Scientist: The target is a helix-turn-helix domain-containing protein from Clostridioides difficile, possibly just one domain of it: MATFGERFKFLRTEMNLTQDELVEKFNKVYLTSFNKSTISQYENNKRKPEINILENWADFFDVSIDYLLGRTLVRNHITTDEISKIIKSYESLPKEAQEHINSYIEFLVDRYKK

The starting binder is a nanobody, numbered sequentially along its chain: QVQLQESGGGLVQAGGSLRLSCAASGSSLSRYVNGWYRQAPGKLRELVAAITKRGRTTYADSVKGRFTISRDNAKNTVYLQMNSLKAEDTAVYYCNADDILTPVDEEYWGQGTQVTVSS

Backbone model:
Amino acid sequence: MATFGERFKFLRTEMNLTQDELVEKFNKVYLTSFNKSTISQYENNKRKPEINILENWADFFDVSIDYLLGRTLVRNHITTDEISKIIKSYESLPKEAQEHINSYIEFLVDRYKK
Amino acid sequence: QVQLQESGGGLVQAGGSLRLSCAASGSSLSRYVNGWYRQAPGKLRELVAAITKRGRTTYADSVKGRFTISRDNAKNTVYLQMNSLKAEDTAVYYCNADDILTPVDEEYWGQGTQVTVSS
């Protein structure tokens, strides 16, 4: 998995922003006073933000905290109510039935790939 | 392109309340960071409150606990509830929409609404 610094730099460069530009935009929104040096320390894994600031960075980049920390490849792990109900129903089924569902999903994904 | 129109300003006695509204057209406000700014005579425009795409809010220290920003996506409107008003809150209040996630920083502003707090 990616480090925090690697993921942070990836998100910044994806936005085509310099470290100075990034920190200026962040400070404007969250009324903070970080500087370019702070961003550099994040990107080189020399510093991690406090939890409330980490939440602000995840909010700023529009990603989950887990993604920002490099723990997942999925940017947002927000499950809708409908998806939550499907997951609960799936979990309540016997393992044999779960395996049938998994196979059918794989079949459908492949059939509708085009 | 989004067009912003503020309303709800006026004259109010100190300790009173006002609710500012900022109606948007042309695009959904939920795509932007939305802010309320204010400018008193002879002063620079300052951020009062902001609400992000995901709904996190930020407040200037001078208004914390007294002002509340909110957004109603169905009405495409952002609000500023202003309680316990002080003379220092007297200013022109501006609504802002800022697309901070694109490479080109695009900001949209309303024309402003006057808030006057009498002693």
């Amino acid at each position: 998995m990616a480090t925090f610094g690697e993921r942070f730099k990836f998100l910044r460069t994806e936005m085509n922003l310099t470290q100075d530009e990034l920190v200026e935009k962040f400070n404007k929104v969250y009324l903070t006073s970080f500087n370019k040096s702070t961003i550099s320390q994040y990107e080189n894994n020399k510093r991690k933000p406090e939890i409330n600031i980490l939440e602000n960075w995840a909010d700023f980049f529009d990603v989950s905290i887990d993604y920002l920390l490099g723990r997942t490849l999925v940017r947002n792990h927000i499950t809708t109510d409908e998806i939550s109900k499907i997951i609960k129903s799936y979990e309540s089924l016997p393992k044999e039935a779960q395996e049938h569902i998994n196979s059918y999903i794989e079949f459908l994904v492949d059939r509708y790939k085009k | 392109q989004v067009q912003l129109q503020e309303s709800g300003g006026g004259l109010v006695q100190a300790g009173g309340s006002l609710r500012l509204s900022c109606a948007a057209s042309g695009s959904s406000l939920s795509r932007y960071v939305n802010g309320w700014y204010r400018q008193a005579p002879g002063k620079l425009r300052e951020l009062v409150a902001a609400i992000t795409k995901r709904g996190r809010t930020t407040y200037a220290d001078s208004v914390k606990g007294r002002f509340t920003i909110s957004r109603d996506n169905a009405k495409n409107t952002v609000y500023l509830q202003m309680n316990s008003l002080k003379a220092e809150d007297t200013a022109v209040y501006y609504c802002n929409a800022d697309d901070i996630l694109t490479p080109v920083d695009e900001e949209y502003w309303g024309q402003g609404t006057q808030v006057t707090v009498s002693s």

Colleague: Every structure and binding outcome here comes from computation rather than measurement.

Scientist: Real talk: in the binder's CDR3, are P to T at position 103 and D to P at position 105 bad news for binding?

Colleague: No, the prediction is neutral. T103 rests against the target's N16, which proline only grazes, while P105 gives up a salt bridge to the target's K25. The parent sequence, our best so far, stays.

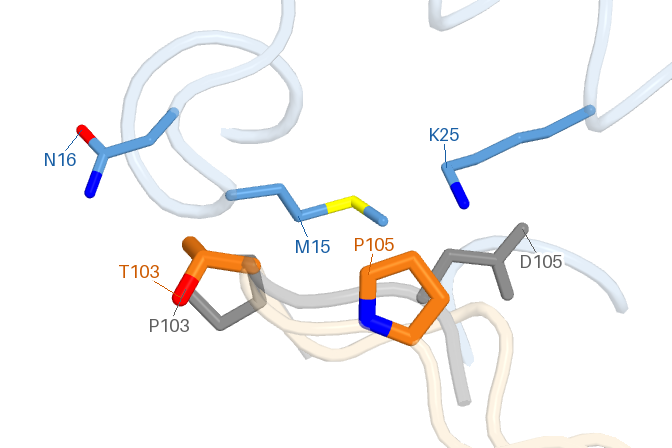
P to T at position 103 and D to P at position 105 near target M15, N16 and K25, with old side chains gray, new ones orange and target residues blue. Here and below, any dashes link polar atoms that lie close in one sampled model; the description keeps to bonds found in a majority of the models.

Scientist: I'd welcome your opinion on whether T to D at position 52, in CDR2, pushes affinity up or down.

Colleague: Far down, in the model. Threonine sits against the target's Y30 and hydrogen-bonds to its D59. Aspartate yields no reliable complex, plausibly because it puts two negative charges together.

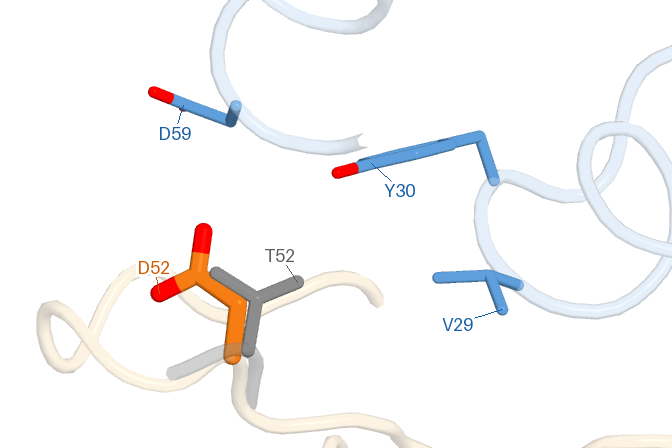
T to D at position 52, near target V29, Y30 and D59.

Scientist: I'm worried L to F at position 101, in CDR3, might wreck binding. Should I be?

Colleague: No, it seems to leave predicted binding alone. Both hydrophobic side chains lean on the target's M15. Salt bridges from binder K53 to target D62 and binder D105 to target K25 disappear, so they may be dispensable. We keep leucine.

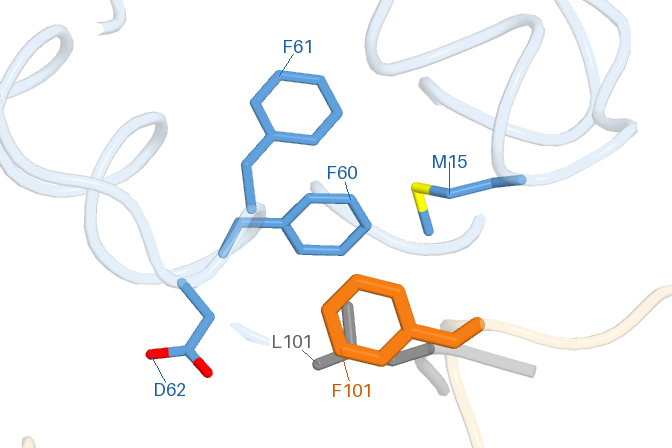
L to F at position 101, near target M15, F60, F61 and D62.

Scientist: In what direction, if any, would T to W at position 52 with T to L at position 58 move binding?

Colleague: Steeply downward, by prediction. In the parent, both CDR2 threonines touch the target's Y30, and T58 also contacts its L31 and hydrogen-bonds to its V29 backbone. The variant finds no convincing fit. Tryptophan may be too bulky, but the replacements can't be judged separately.

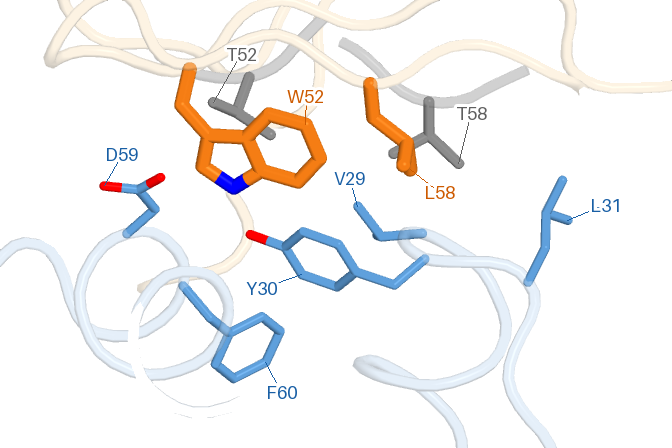
T to W at position 52 and T to L at position 58, near target V29, Y30, L31, D59 and F60.

Scientist: Claim: A to Q at position 50 with I to M at position 100 makes a better binder. Agree or disagree?

Colleague: Disagree; it's predicted to bind worse. A50 in CDR2 just brushes the target's V29, and I100 in CDR3 lies against its F60. The variant can't be placed confidently, so crowding by glutamine and a poorer fit from flexible methionine are both guesses.

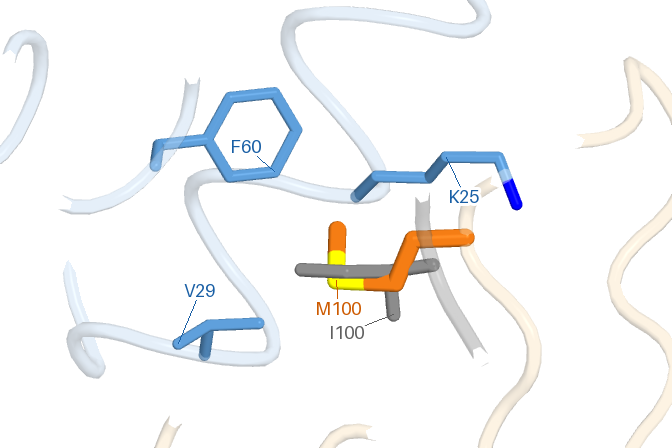
I to M at position 100, near target K25, V29 and F60.

Scientist: Are T to I at position 58 and L to R at position 101 bad news?

Colleague: No, good news: predicted binding rises, and this becomes the parent sequence. I58 loses the hydrogen bond but keeps the target's Y30 and L31, nonpolar surfaces that should suit isoleucine. R101 still lies along the target's M15, and binder P103 settles against target N16. Either replacement could be responsible.

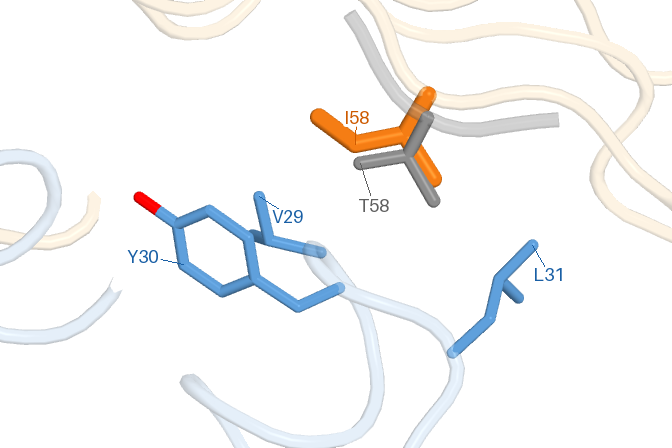
T to I at position 58, near target V29, Y30 and L31.

Scientist: What's your opinion of R to W at position 101 with E to Q at position 107, both in CDR3: affinity up or down?

Colleague: Down, the model says. Tryptophan reaches beyond the target's M15 to F60, F61 and D62, but Q107 loses the salt bridge to its K28. Binder V33 also leaves target V29, and binder P103 leaves target N16. New contacts in one place may cost the fit elsewhere.

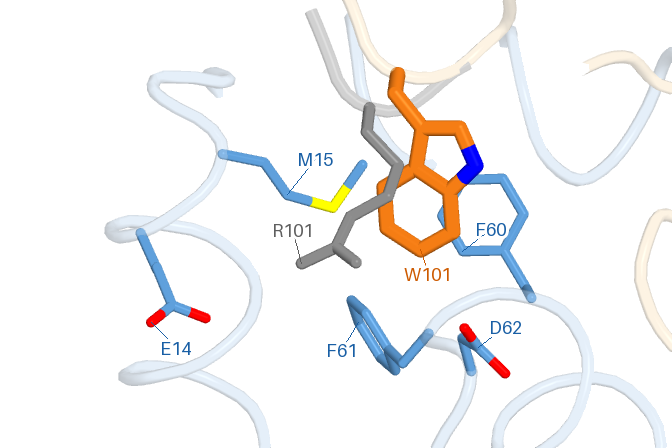
R to W at position 101, near target E14, M15, F60, F61 and D62.

Scientist: Should I worry about R to P at position 54 with I to L at position 58?

Colleague: Yes, binding is predicted to worsen sharply, with no dependable complex. R54 in CDR2 lies against the target's D59, forms a salt bridge with its D62, and hydrogen-bonds to its N76 and V63 backbone. Proline can't reproduce that network, though leucine's different branching may also matter.

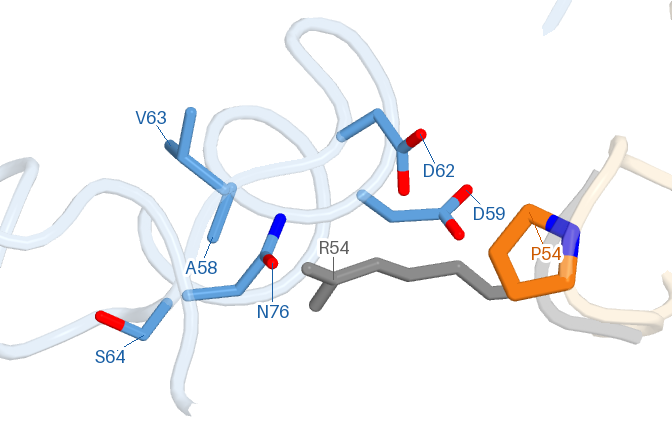
R to P at position 54, near target A58, D59, D62, V63, S64 and N76.

Scientist: Which way, if any, would I to R at position 100 with P to D at position 103 move binding?

Colleague: Far downward, as computed. The parent's I100 touches the target's F60, and its P103 touches the target's N16. Both become charged, and no credible arrangement emerges. Arginine may suit that hydrophobic spot poorly, or losing proline may loosen the loop.

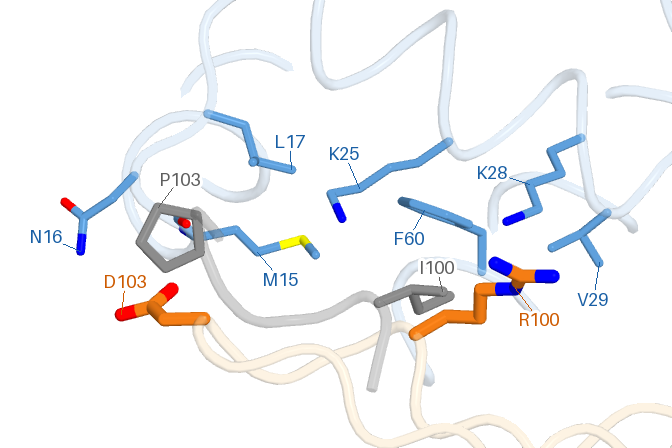
I to R at position 100 and P to D at position 103, near target M15, N16, L17, K25, K28, V29 and F60.

Scientist: Claim: R to Y at position 101 with T to W at position 102 beats the parent. Agree?

Colleague: Disagree; modelled binding is worse. Y101 keeps the target's M15. T102 only skims the target's M15, L17 and K25, whereas W102 makes a backbone hydrogen bond to K25. These contacts don't explain the decline.

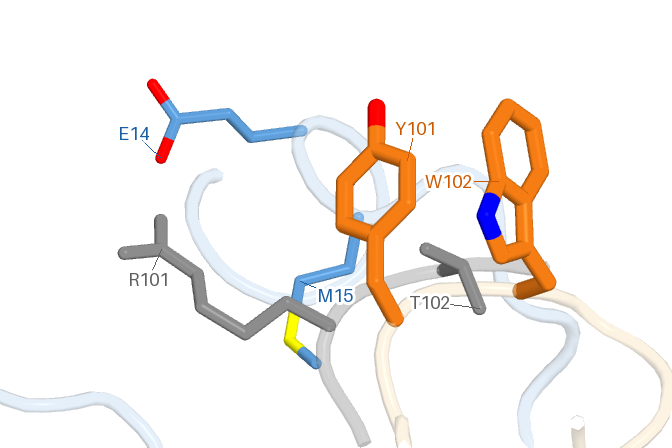
R to Y at position 101 and T to W at position 102, near target E14 and M15.

Scientist: Real talk, is D to Y at position 98, in CDR3, bad news?

Colleague: No, predicted binding improves, and we carry it forward. Aspartate forms a salt bridge with the target's K28, while tyrosine lies against both K28 and V29 on that helix. Lysine has a long nonpolar stem, and covering it along with valine seems worth more than the charge pair.

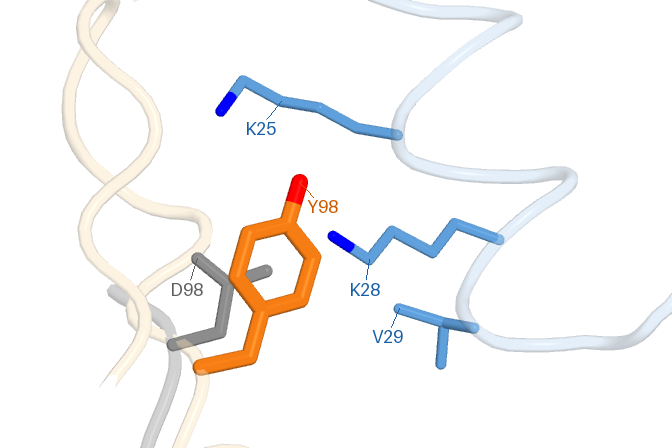
D to Y at position 98, near target K25, K28 and V29.

Scientist: And your view on R to K at position 56, in CDR2: up or down?

Colleague: Neither direction, the prediction suggests. Lysine keeps the hydrogen bond to the target's N56 and the contact with its D59, but drops the salt bridge to its E55, which apparently adds little. Arginine stays in this round.

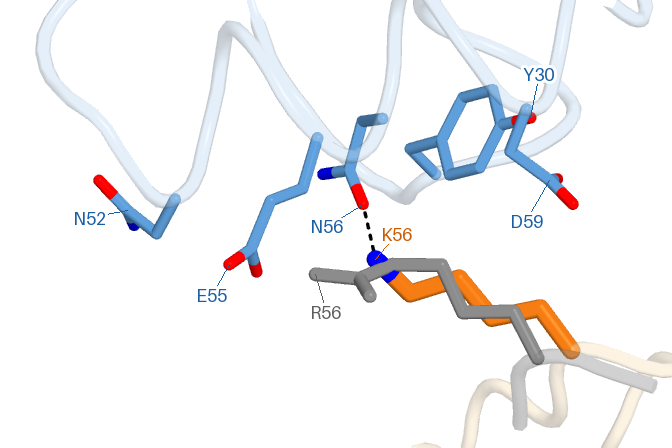
R to K at position 56, near target Y30, N52, E55, N56 and D59.

Scientist: I'm worried about T to S at position 52. Should I be?

Colleague: Yes, binding is expected to worsen. Serine keeps the hydrogen bond to the target's D59 but loses the snug contact with Y30 and D59. That suggests threonine's methyl group matters alongside its hydroxyl.

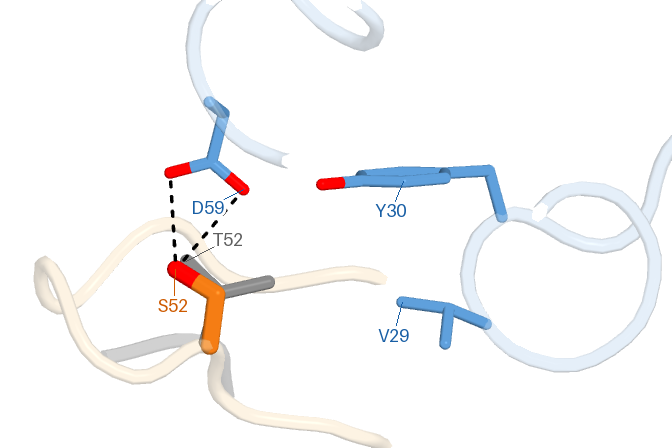
T to S at position 52, near target V29, Y30 and D59.

Scientist: Where would T to I at position 52 with E to Y at position 107 take binding?

Colleague: A long way down, in the model, which finds no trustworthy complex. Isoleucine branches like threonine but has no hydroxyl for the target's D59, and tyrosine has no charge for its K28. Either loss could contribute.

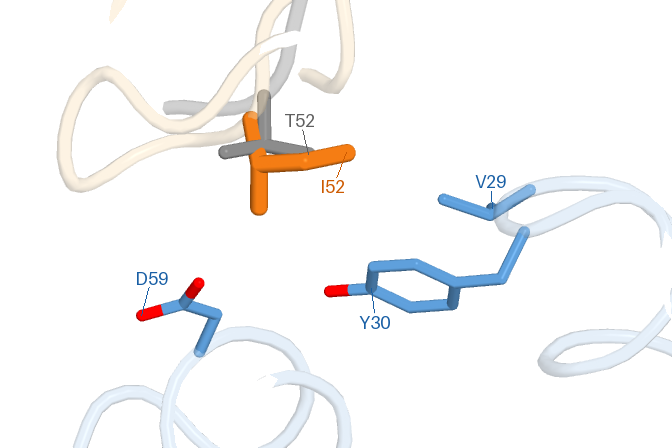
T to I at position 52, near target V29, Y30 and D59.

Scientist: Claim: T to A at position 52 with I to K at position 100 is an improvement. Agree or disagree?

Colleague: Disagree; it's predicted to bind far worse, and its placement is uncertain. Alanine can't hydrogen-bond to the target's D59 as threonine does, and lysine brings charge to where isoleucine meets the target's F60. The blame can't be divided.

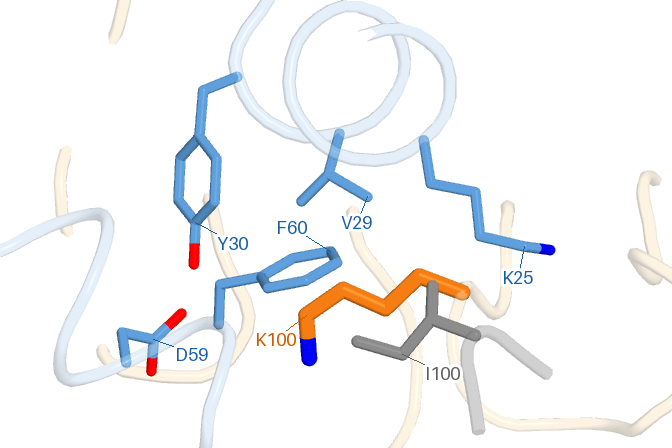
I to K at position 100, near target K25, V29, Y30, D59 and F60.

Scientist: Is R to K at position 56 with T to G at position 102 bad news?

Colleague: No, computed binding rises, and both enter the parent sequence. K56 again keeps the target's N56 and D59 and lets go of E55. G102 makes the same backbone hydrogen bond to target K25 that T102 makes in this round's parent. Since lysine alone is neutral, glycine or the pairing probably helps, though the contacts don't show how.

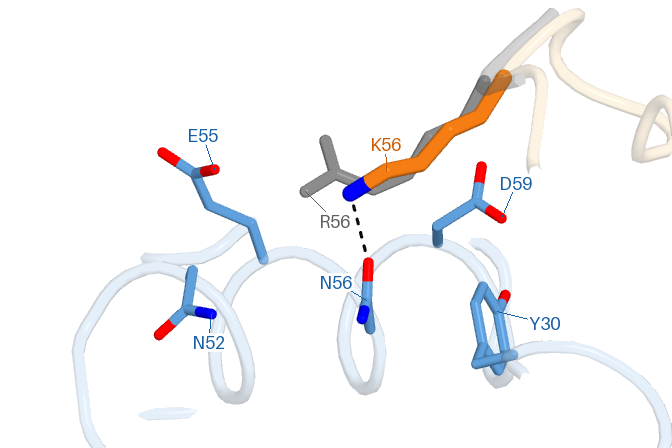
R to K at position 56, near target Y30, N52, E55, N56 and D59.

Scientist: I'd welcome your opinion on Y to R at position 98 with P to H at position 103.

Colleague: Predicted affinity goes down. Histidine improves on proline's glancing contacts, touching the target's L17 and hydrogen-bonding to its E21 and N16 backbone. But R98 hardly reaches the target's K28 and V29, and binder V33 and E107 lose their hold on those residues. Repulsion between arginine and K28 is one possible cause.

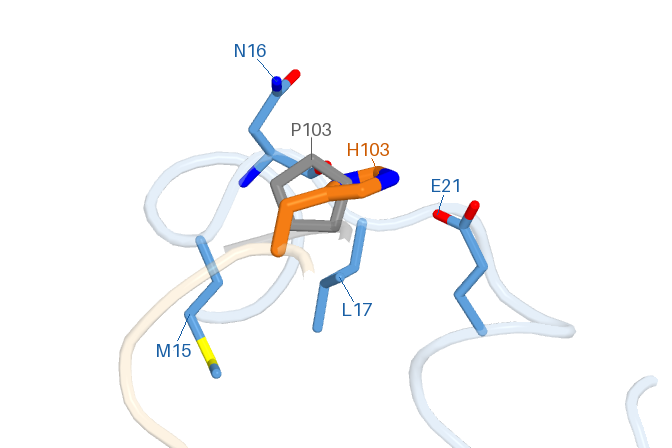
P to H at position 103, near target M15, N16, L17 and E21.

Scientist: Might Y to G at position 98 wreck binding?

Colleague: Yes, it's predicted to fall sharply. Glycine makes no lasting target contact. Binder V33 loses target V29, T52 loses target Y30, and R54 loses the target's V63 backbone. New contacts from binder I100 to target K25 and R101 to target M15 don't compensate. Tyrosine seems to brace the wider interface.

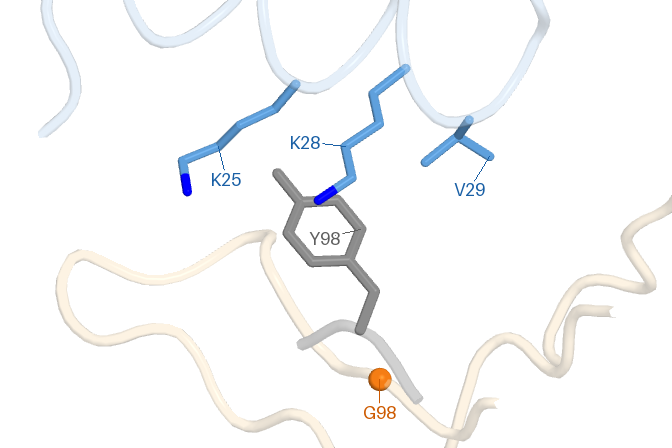
Y to G at position 98, near target K25, K28 and V29.

Scientist: In what direction, if any, would E to Q at position 107 move binding?

Colleague: No direction; the prediction stays put, and so does the parent. Glutamine loses the salt bridge to the target's K28, but binder D105 takes it over, despite coming near the target's like-charged E24. This hints that tryptophan drives the decline when this replacement accompanies W101, although the parents differ.

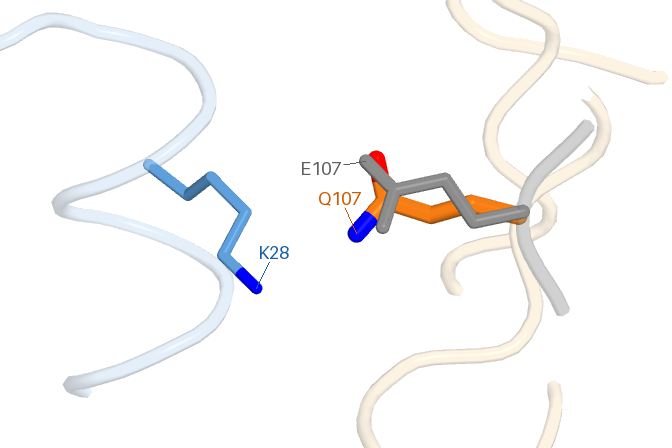
E to Q at position 107, near target K28.

Scientist: Which design comes out best overall?

Colleague: The one carrying K56, I58, Y98, R101 and G102: QVQLQESGGGLVQAGGSLRLSCAASGSSLSRYVNGWYRQAPGKLRELVAAITKRGKTIYADSVKGRFTISRDNAKNTVYLQMNSLKAEDTAVYYCNAYDIRGPVDEEYWGQGTQVTVSS

It's predicted to bind far better than the start, with moderate confidence in the interface.

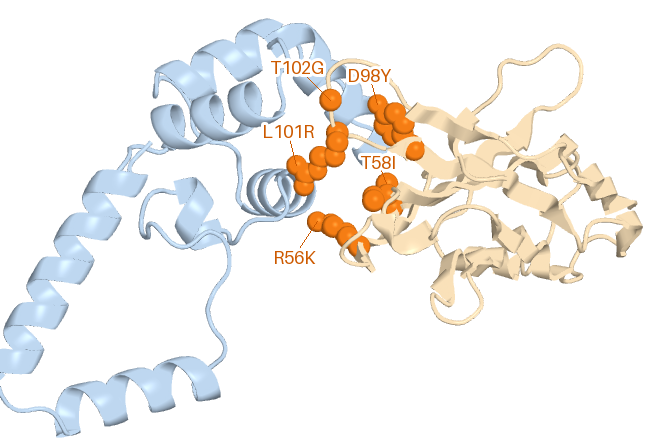
The whole final complex, with the target pale blue, the binder pale orange and side chains that differ from the start as orange spheres.

Scientist: So what does this target want from a binder?

Colleague: The predictions favor nonpolar cover for its K28 to L31 stretch: tyrosine at binder position 98 and isoleucine at 58, supported by V33 in CDR1 and framework L47. Around the target's D59 and D62, they favor threonine at 52, supplying both hydroxyl and methyl, and arginine at 54, while 56 accepts lysine or arginine. I100 against the target's F60 looks worth keeping, although it, like R54, is only ever replaced alongside another residue. Glycine suits 102, where the backbone makes the contact, and the salt bridges from binder 105 and 107 seem negotiable.

They disfavor acid or serine at 52 and glycine at 98. Less certainly, they discourage positive charge at 98 or 100, proline at 54, and tryptophan at 101 or 102.